# Design review: a minibinder for a cyanobacterial phycobilisome protein

The target is a phycobilisome protein from Cyanobacteriota; the sequence used may be one domain of it.

Target sequence: MLSRARKLGIEAEGRYAAESELVFWEEYAASFALRREAYRHLRAAEKQIVEQTQAKLAALYPKFFQQGNQDLSTKWKTDTLRVLRHCATAVLTADSDRFRENFLVWFQTLMQAFAMQEQCNRTYELLQTEVKRLLPPAEATLVCEALELSRQILGETAQR

Starting binder: SKEERERLLKALTAIFDTLYEYILNPSKEKEEYVEKQIKKIKDKEVKKELEDFWEDFKEWMNS

Predicted complex (target, then binder):
Amino acid sequence: MLSRARKLGIEAEGRYAAESELVFWEEYAASFALRREAYRHLRAAEKQIVEQTQAKLAALYPKFFQQGNQDLSTKWKTDTLRVLRHCATAVLTADSDRFRENFLVWFQTLMQAFAMQEQCNRTYELLQTEVKRLLPPAEATLVCEALELSRQILGETAQR
Amino acid sequence: SKEERERLLKALTAIFDTLYEYILNPSKEKEEYVEKQIKKIKDKEVKKELEDFWEDFKEWMNS
């Protein structure tokens, strides 16, 4: 939304700028109450979502957090909290393009460098399951859209 | 009312752009910038709501 609004303002002729800004504002205002509640509920459930996801990953994949002698559970939690907080911000601002370009594309290169794509697929699948269980359906839909974008980008198998 | 909407949209855009940078690198400079933008908002109800949101956001991103 914000990236789209800025792009429209740059590209619009003077006579159309006020109309496009009005339409944009009306669309955002119509969804704002839902987006704010989704943000607030996600923030409130963050600990439960992350801890339940971590427990389920450990149960389903006993070595998920082990890589050689390294225990990855703390790094996984830090990274997952960071992605989740970016997801919440993307939901609130209605700006998945900025979420993709400013964060996910960059974080994707890190996940590829560490060969963590399968772990990301499992993580962001299970996060969506937990969100659907804990949030009202309309809110869960918005949050899971951001989490699915995260899964697709961070879990993407490199072209090779 | 058109001028008020445009002013509010500009303030919201500035605030929301800063939120993304704040998550990556929290700083007092960014906090002061957001708070300055909120103070420019004339509608008391919107201003109060953004102030409450911003305090919660700061708390969350630094937890």

Every structure and every binding outcome below was computed by a model; none was measured in a laboratory.

## 1. F16K

The first mutant changed one residue in the middle of the binder's first helix. In the incumbent, here the starting design, Phe16 packed against the target's Leu2, Tyr28 and Thr93.

The F16K variant was thought to leave this binder less able to bind the target, so Phe16 stayed. The model did not place Lys16 with confidence, so no new contacts can be described. A likely reason is that lysine swaps an aromatic ring for a charged chain at a largely nonpolar spot.

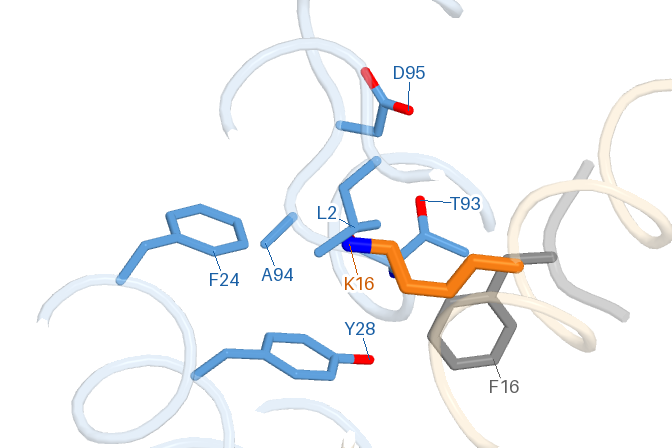
F16K, with the old side chain in gray, the new one in orange and the target's residues, including Leu2, Tyr28 and Thr93, in blue. These views use one predicted model apiece and draw its polar contacts as dashes; only those that persist from model to model count as bonds in the text.

## 2. T13V and E49I

This mutant paired a substitution in the first helix with one in the third. Thr13 made only slight contact with the target's Leu2, while Glu49 packed against the target's Arg36 and formed a salt bridge with it.

For the double variant, the predicted strength of binding persisted, and the incumbent was kept. Val13 rested on the target's Leu2 and Ala5, and Ile49 moved to Phe32. The new nonpolar contacts may have offset the lost salt bridge, though the pair cannot be separated.

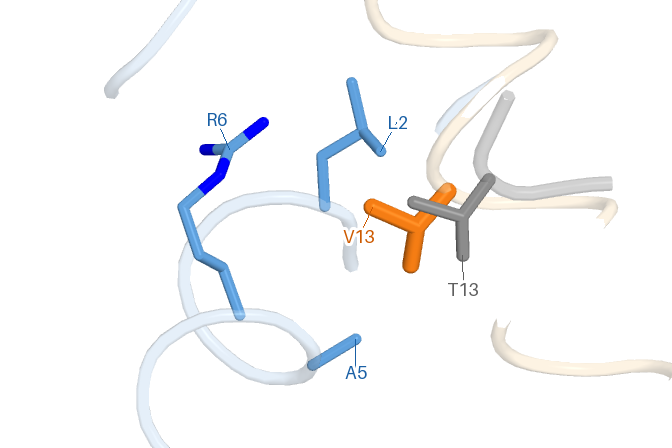
T13V beside the target's Leu2, Ala5 and Arg6.

## 3. L24M and F57M

Both substitutions brought in methionine. Leu24, late in the first helix, packed against the target's Phe103, and its backbone hydrogen-bonded to Arg82. Phe57, in the third helix, packed against the target's Tyr39.

Per the model, binding after L24M and F57M moved sharply downward relative to the incumbent, which was retained. Neither methionine had a reliable modelled position, so the contacts do not explain the size of the drop or show which substitution mattered more.

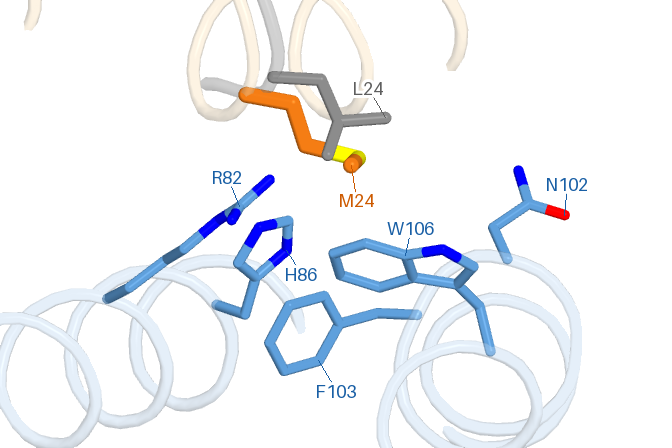
L24M near the target's Arg82, His86, Asn102 and Phe103.

## 4. E21I

Glu21 sits on the first helix. In the incumbent it only grazed the target's Asn102.

Against the target, the E21I form was predicted to perform on a par with the incumbent, and it was not carried forward. Ile21 made no steady contact with the target. The old residue had contributed little there, so there was probably little to lose.

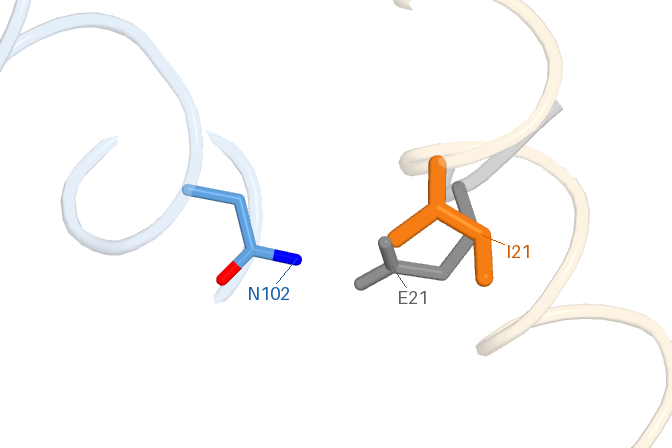
E21I near the target's Asn102.

## 5. E49V and F53W

Both substitutions fell on the third helix. Glu49 held its salt bridge to the target's Arg36, and Phe53 packed against Tyr39 and Leu92.

In the model, the pair rendered the binder less sticky toward the target, and the incumbent stood. Trp53 kept both of Phe53's partners, while Val49 touched nothing steadily. Losing the salt bridge is not a sufficient explanation, because Ile49 had also given it up in the second mutant without a predicted penalty. The bulkier Trp53 may have fitted less well, but the contacts do not show it.

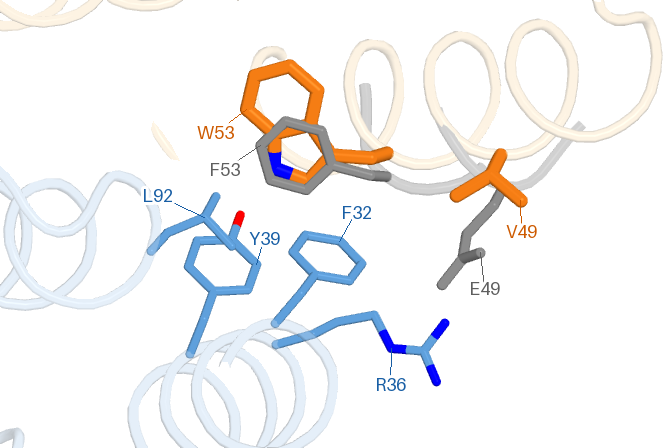
E49V and F53W beside the target's Phe32, Arg36, Tyr39 and Leu92.

## 6. E6L

Glu6, near the start of the first helix, had no steady contact with the target in the incumbent.

The E6L variant was thought to leave this binder better able to bind the target, and it became the new incumbent. Leu6 packed against the target's Ala18 and Glu21, and the binder's Lys2 now lay against Leu22. As the only substitution made, E6L can take the credit: a nonpolar side chain probably gained surface contact where the glutamate had none.

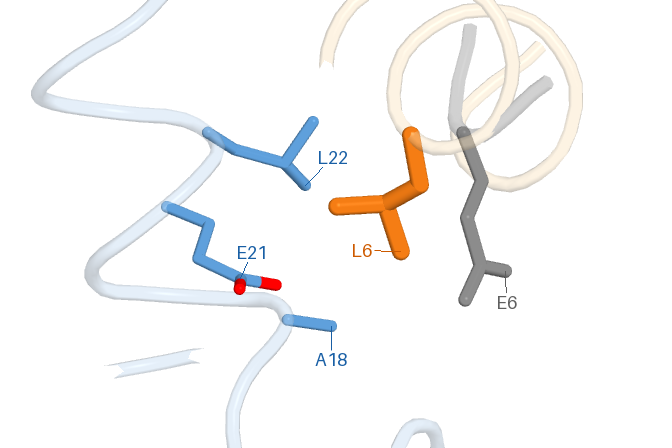
E6L beside the target's Ala18, Glu21 and Leu22.

## 7. L9F and W60Y

Leu9, in the first helix, packed against the target's Ala5, Glu21 and Trp25. Trp60, near the end of the third helix, packed against Tyr39, Arg43, Glu46, Arg85 and Ala88. It also hydrogen-bonded to Glu46, and its backbone bonded to Arg85.

For this double variant, the predicted strength of binding shrank, and the Leu6 design remained the incumbent. Phe9 kept Glu21 and Trp25 but lost Ala5. Tyr60 kept both hydrogen bonds and lost Ala88. Tyrosine's smaller aromatic surface may have cost something at position 60, although L9F could have contributed.

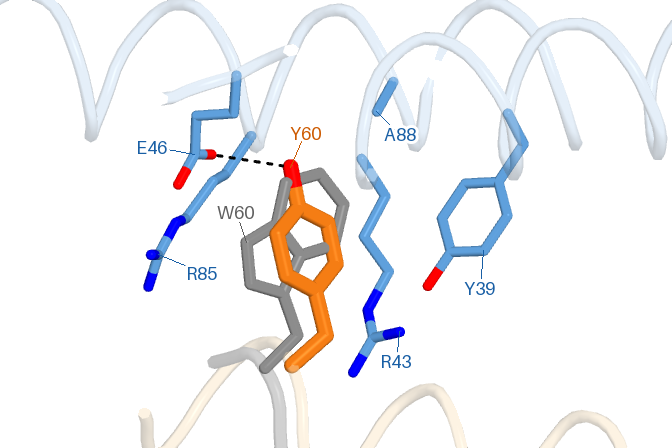
W60Y among the target's Tyr39, Arg43, Glu46, Arg85 and Ala88.

## 8. T13Q and I23Q

Two glutamines entered the first helix. Thr13 now packed against the target's Arg6, and Ile23 packed against His86 and Thr89.

Per the model, binding after T13Q and I23Q moved upward relative to the incumbent, and both substitutions were carried forward. Gln13 packed against Trp25. Gln23 kept Ile23's contacts and added hydrogen bonds to Thr89 and to the backbone of Arg85. A polar side chain able to form those bonds may suit position 23 better than isoleucine, but the two changes were not tested apart.

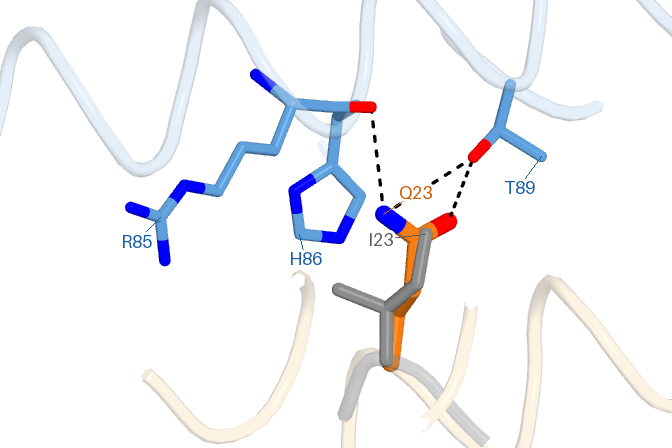
I23Q near the target's Arg85, His86 and Thr89.

## 9. L9A and W60V

This mutant returned to positions 9 and 60. Leu9 now packed only against the target's Trp25, while Trp60 kept its broad set of contacts and both hydrogen bonds.

Against the target, the L9A and W60V form was predicted to perform far worse than the incumbent, which was kept. Neither new side chain was placed with confidence. Valine has no aromatic ring and no polar group to replace Trp60's bond to Glu46, a plausible cause, though L9A was changed alongside it.

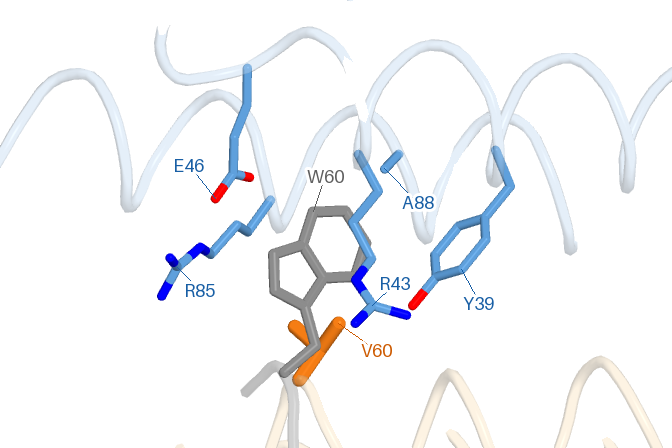
W60V near the target's Tyr39, Arg43, Glu46, Arg85 and Ala88.

## 10. L9F and Y20Q

L9F came back with a different partner. Leu9 packed against Trp25. Tyr20, in the first helix, packed against the target's Thr89, Thr93, Asp95, Arg98 and Phe99, with hydrogen bonds to Thr93 and the backbone of Asp95.

In the model, the pair rendered the binder stickier toward the target and became the new incumbent. Phe9 packed against Leu22 and Trp25. Gln20 kept only Arg98 as a packing partner, but hydrogen-bonded to the backbone of Phe99. Elsewhere, the binder's Arg5 gained a salt bridge with Glu26. Since Gln20 made fewer contacts than Tyr20, contacts at that position alone do not explain the gain.

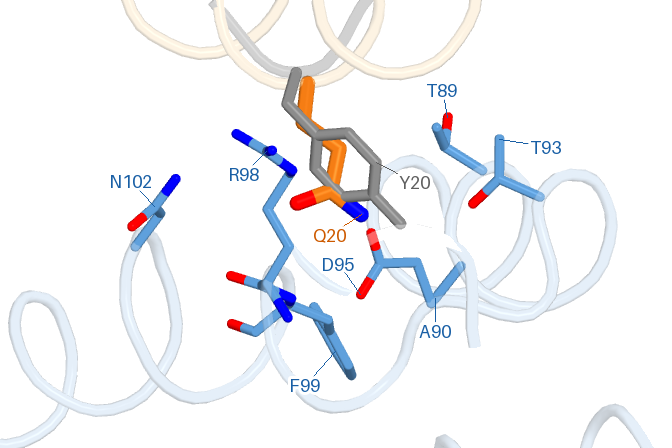
Y20Q among the target's Thr89, Thr93, Asp95, Arg98 and Phe99.

## 11. F9N and Q20E

The two newest residues were changed again. Phe9 packed against the target's Leu22 and Trp25; Gln20 packed against Arg98 and bonded to the backbone of Phe99.

The F9N and Q20E variant was thought to leave this binder less able to bind the target, so Phe9 and Gln20 stayed. Asn9 kept Trp25 but lost Leu22. Glu20 still packed against Arg98 and exchanged its bond to Phe99 for one to His86. A negative charge beside Arg98 should have been welcome, so the contacts leave the decline unexplained.

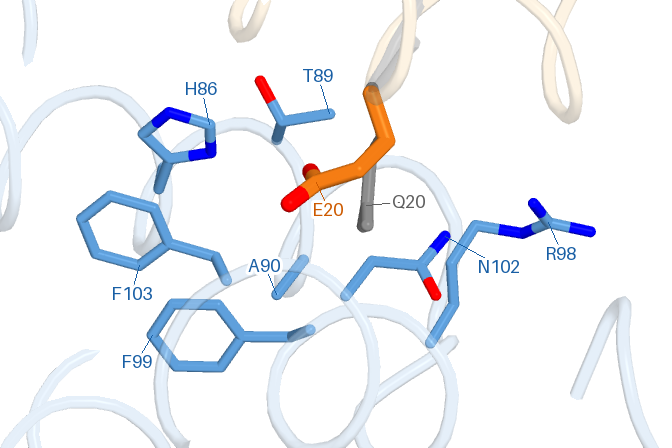
Q20E near the target's His86, Arg98 and Phe99.

## 12. Q20L and D56E

Gln20 had the contacts just described. Asp56, in the third helix, packed against the target's Arg43 and formed a salt bridge with it.

For the double variant, the predicted strength of binding held steady, and the incumbent was retained. Leu20 still packed against Arg98 but lost the hydrogen bond. Glu56 formed a salt bridge with Arg36 instead, while the binder's Glu59 picked up Arg43. These gains and losses may have roughly balanced.

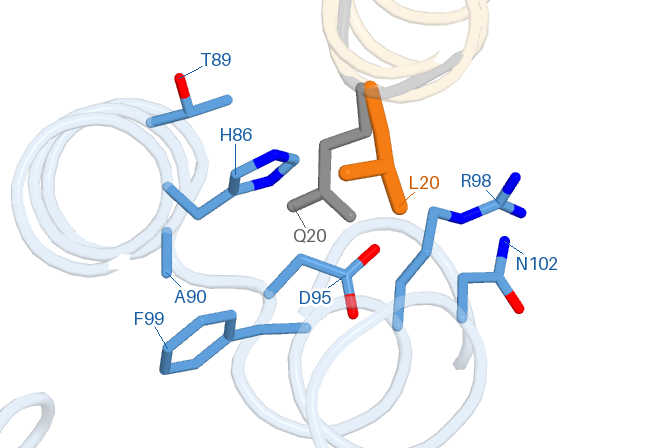
Q20L near the target's Arg98 and Phe99.

## 13. L19N and E49I

Leu19, in the first helix, lightly touched the target's Thr89 and Thr93. Glu49 again held a salt bridge with Arg36.

Per the model, binding after L19N and E49I moved sharply downward relative to the incumbent, which was kept. Neither new residue had a dependable position. E49I had been tolerated alongside T13V, so L19N is the likelier source of trouble, but no mutant tested it alone.

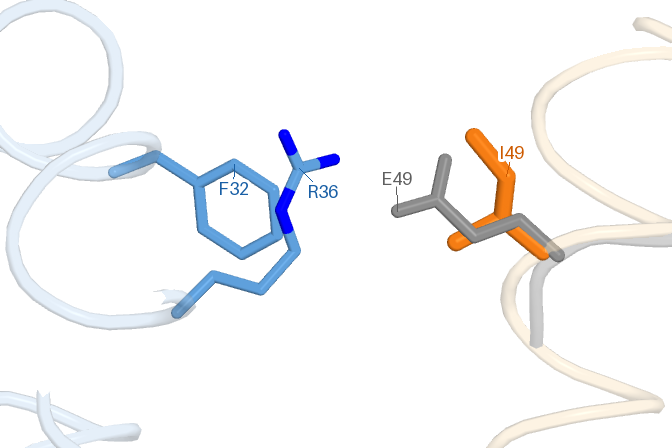
E49I laid onto the earlier design's pose, near the target's Phe32 and Arg36.

## 14. Q23H and E49W

Gln23 packed against the target's His86 and Thr89 and hydrogen-bonded to Thr89 and the backbone of Arg85. Glu49 held its salt bridge with Arg36.

Against the target, the Q23H and E49W form was predicted to perform on a par with the incumbent, and neither substitution was carried forward. His23 packed against Arg82, Arg85 and His86, with a hydrogen bond to His86. Trp49 packed against Phe32 and Arg36. New contacts probably made up for the old ones at both sites.

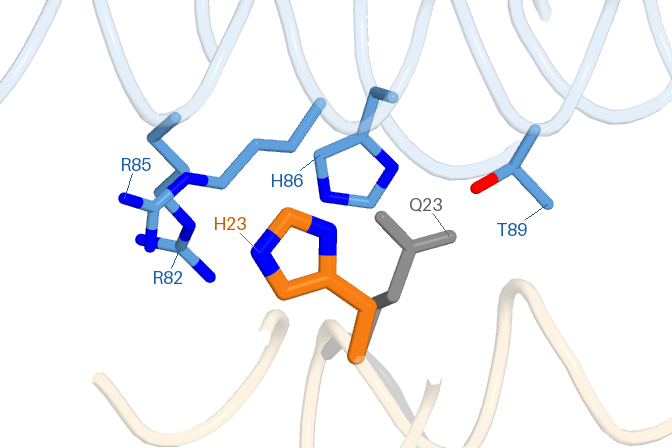
Q23H among the target's Arg82, Arg85, His86 and Thr89.

## 15. D56E and F57H

D56E returned with a neighboring substitution. Asp56 held Arg43 through packing and a salt bridge, while Phe57 only brushed the target's Tyr39 and Thr89.

In the model, the pair rendered the binder stickier toward the target and became the new incumbent. Glu56 formed salt bridges with both Arg36 and Arg43 and packed against Tyr39 and Arg43. His57 hydrogen-bonded to Tyr39, and Glu59 gained a salt bridge with Arg43. The longer acidic side chain may have helped by engaging two arginines, but the shares of D56E and F57H remain unknown.

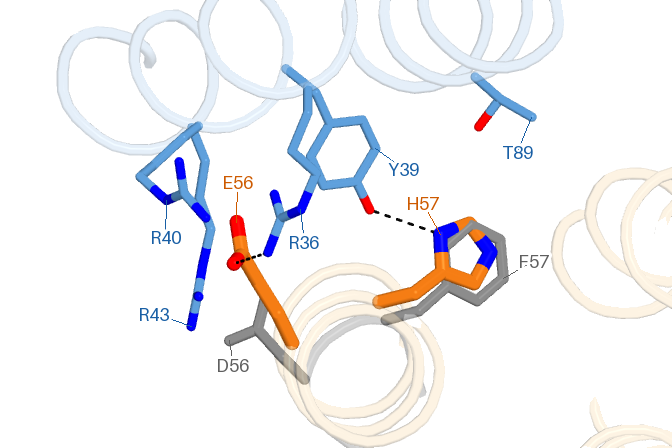
D56E and F57H beside the target's Arg36, Tyr39 and Arg43.

## 16. W60H

This mutant tested position 60 alone. Trp60 packed against the target's Tyr39, Leu42, Arg43, Glu46, Arg85 and Ala88, hydrogen-bonded to Glu46, and bonded to Arg85 through its backbone.

The W60H variant was thought to leave this binder far less able to bind the target, and Trp60 stayed. His60 packed only against Arg43 and Arg85, with a hydrogen bond to Arg85. Histidine's smaller ring probably could not replace tryptophan's broad nonpolar surface.

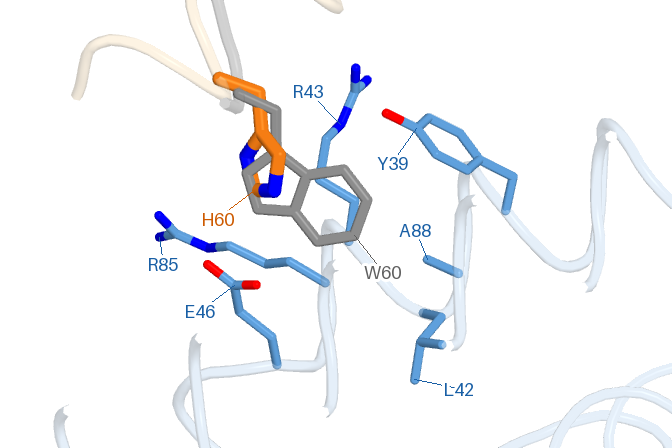
W60H among the target's Tyr39, Leu42, Arg43, Glu46, Arg85 and Ala88.

## 17. F9A and Q13T

Phe9 packed against the target's Leu22 and Trp25, and Gln13 packed against Trp25. The second substitution restored the starting design's threonine.

For the double variant, the predicted strength of binding grew, and it became the new incumbent. Ala9 packed against Glu21 and Trp25, while Thr13 hydrogen-bonded to both. Two smaller side chains may fit together better beside Trp25, but neither was tested alone in this setting.

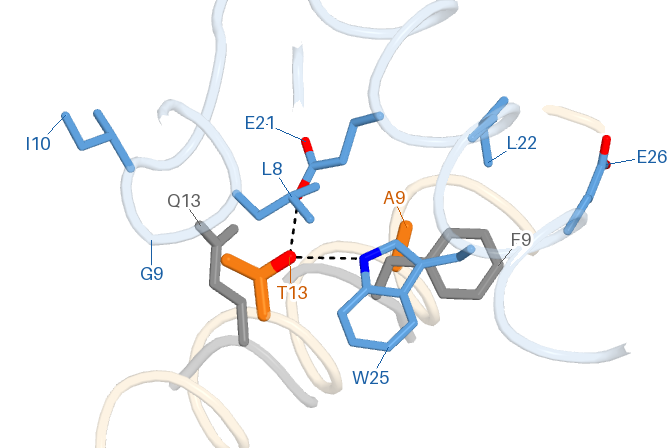
F9A and Q13T beside the target's Glu21, Leu22 and Trp25.

## 18. E21R

Glu21 now formed a salt bridge with the target's Arg98.

Per the model, binding after E21R, relative to the incumbent, moved neither up nor down, and Glu21 was kept. Arg21 made no steady contact, as might be expected when two positive charges meet. The unchanged prediction suggests that the lost salt bridge carried little weight.

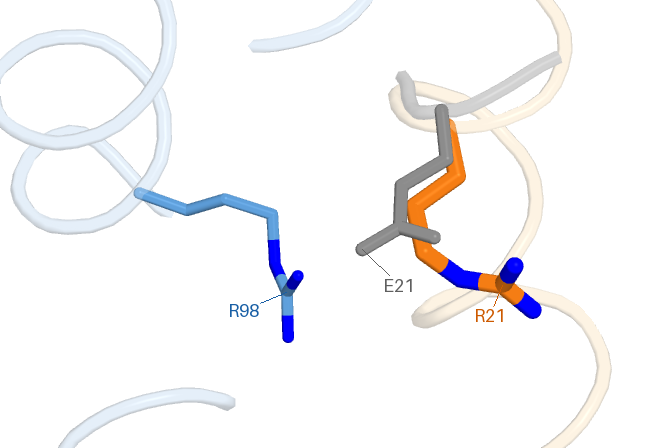
E21R near the target's Arg98.

## The overall best design

The best design was the seventeenth mutant, predicted to bind far better than the start. It carried E6L, L9A, Y20Q, I23Q, D56E and F57H, with the original Thr13 restored.

Final binder: SKEERLRLAKALTAIFDTLQEYQLNPSKEKEEYVEKQIKKIKDKEVKKELEDFWEEHKEWMNS

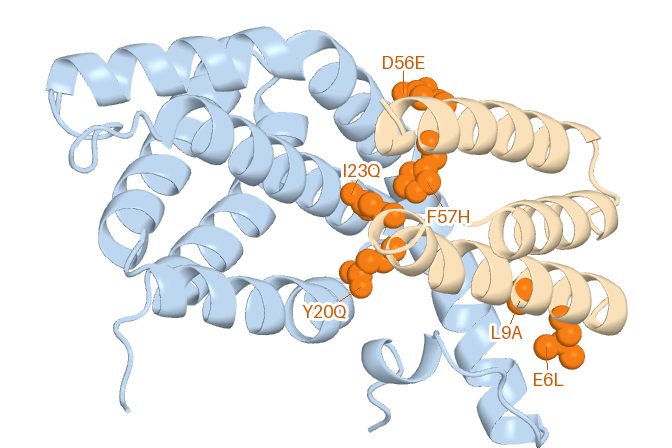
The whole final complex, with the target in pale blue, the binder in pale orange and the side chains that differ from the start as orange spheres.

## What this target wants from a binder

The predictions most clearly favor tryptophan at position 60, set among the target's Tyr39, Arg43, Glu46, Arg85 and Ala88. Histidine alone was predicted to be very costly, and tyrosine and valine also came with losses, though each had a partner.

On the first helix, the predictions favor a nonpolar residue at position 6, near Ala18, and an aromatic rather than lysine at position 16. Position 9, beside Trp25, depended on its partners: phenylalanine appeared in both a better and a worse mutant, as did alanine. Leucine at 19 and 24 is best left alone, with the caution that both were tested only in pairs.

Glutamine suited positions 20 and 23, where it could bond to the target's backbone, but it always arrived with another substitution. On the third helix, acidic residues suit the arginines at 36 and 43, with glutamate at 56 and histidine at 57 favored as a pair.

Not every salt bridge deserves protection. Glu21 could be replaced without a predicted loss, and Glu49 was sometimes dispensable. The main things to avoid are shrinking Trp60 and placing a positive charge at position 16.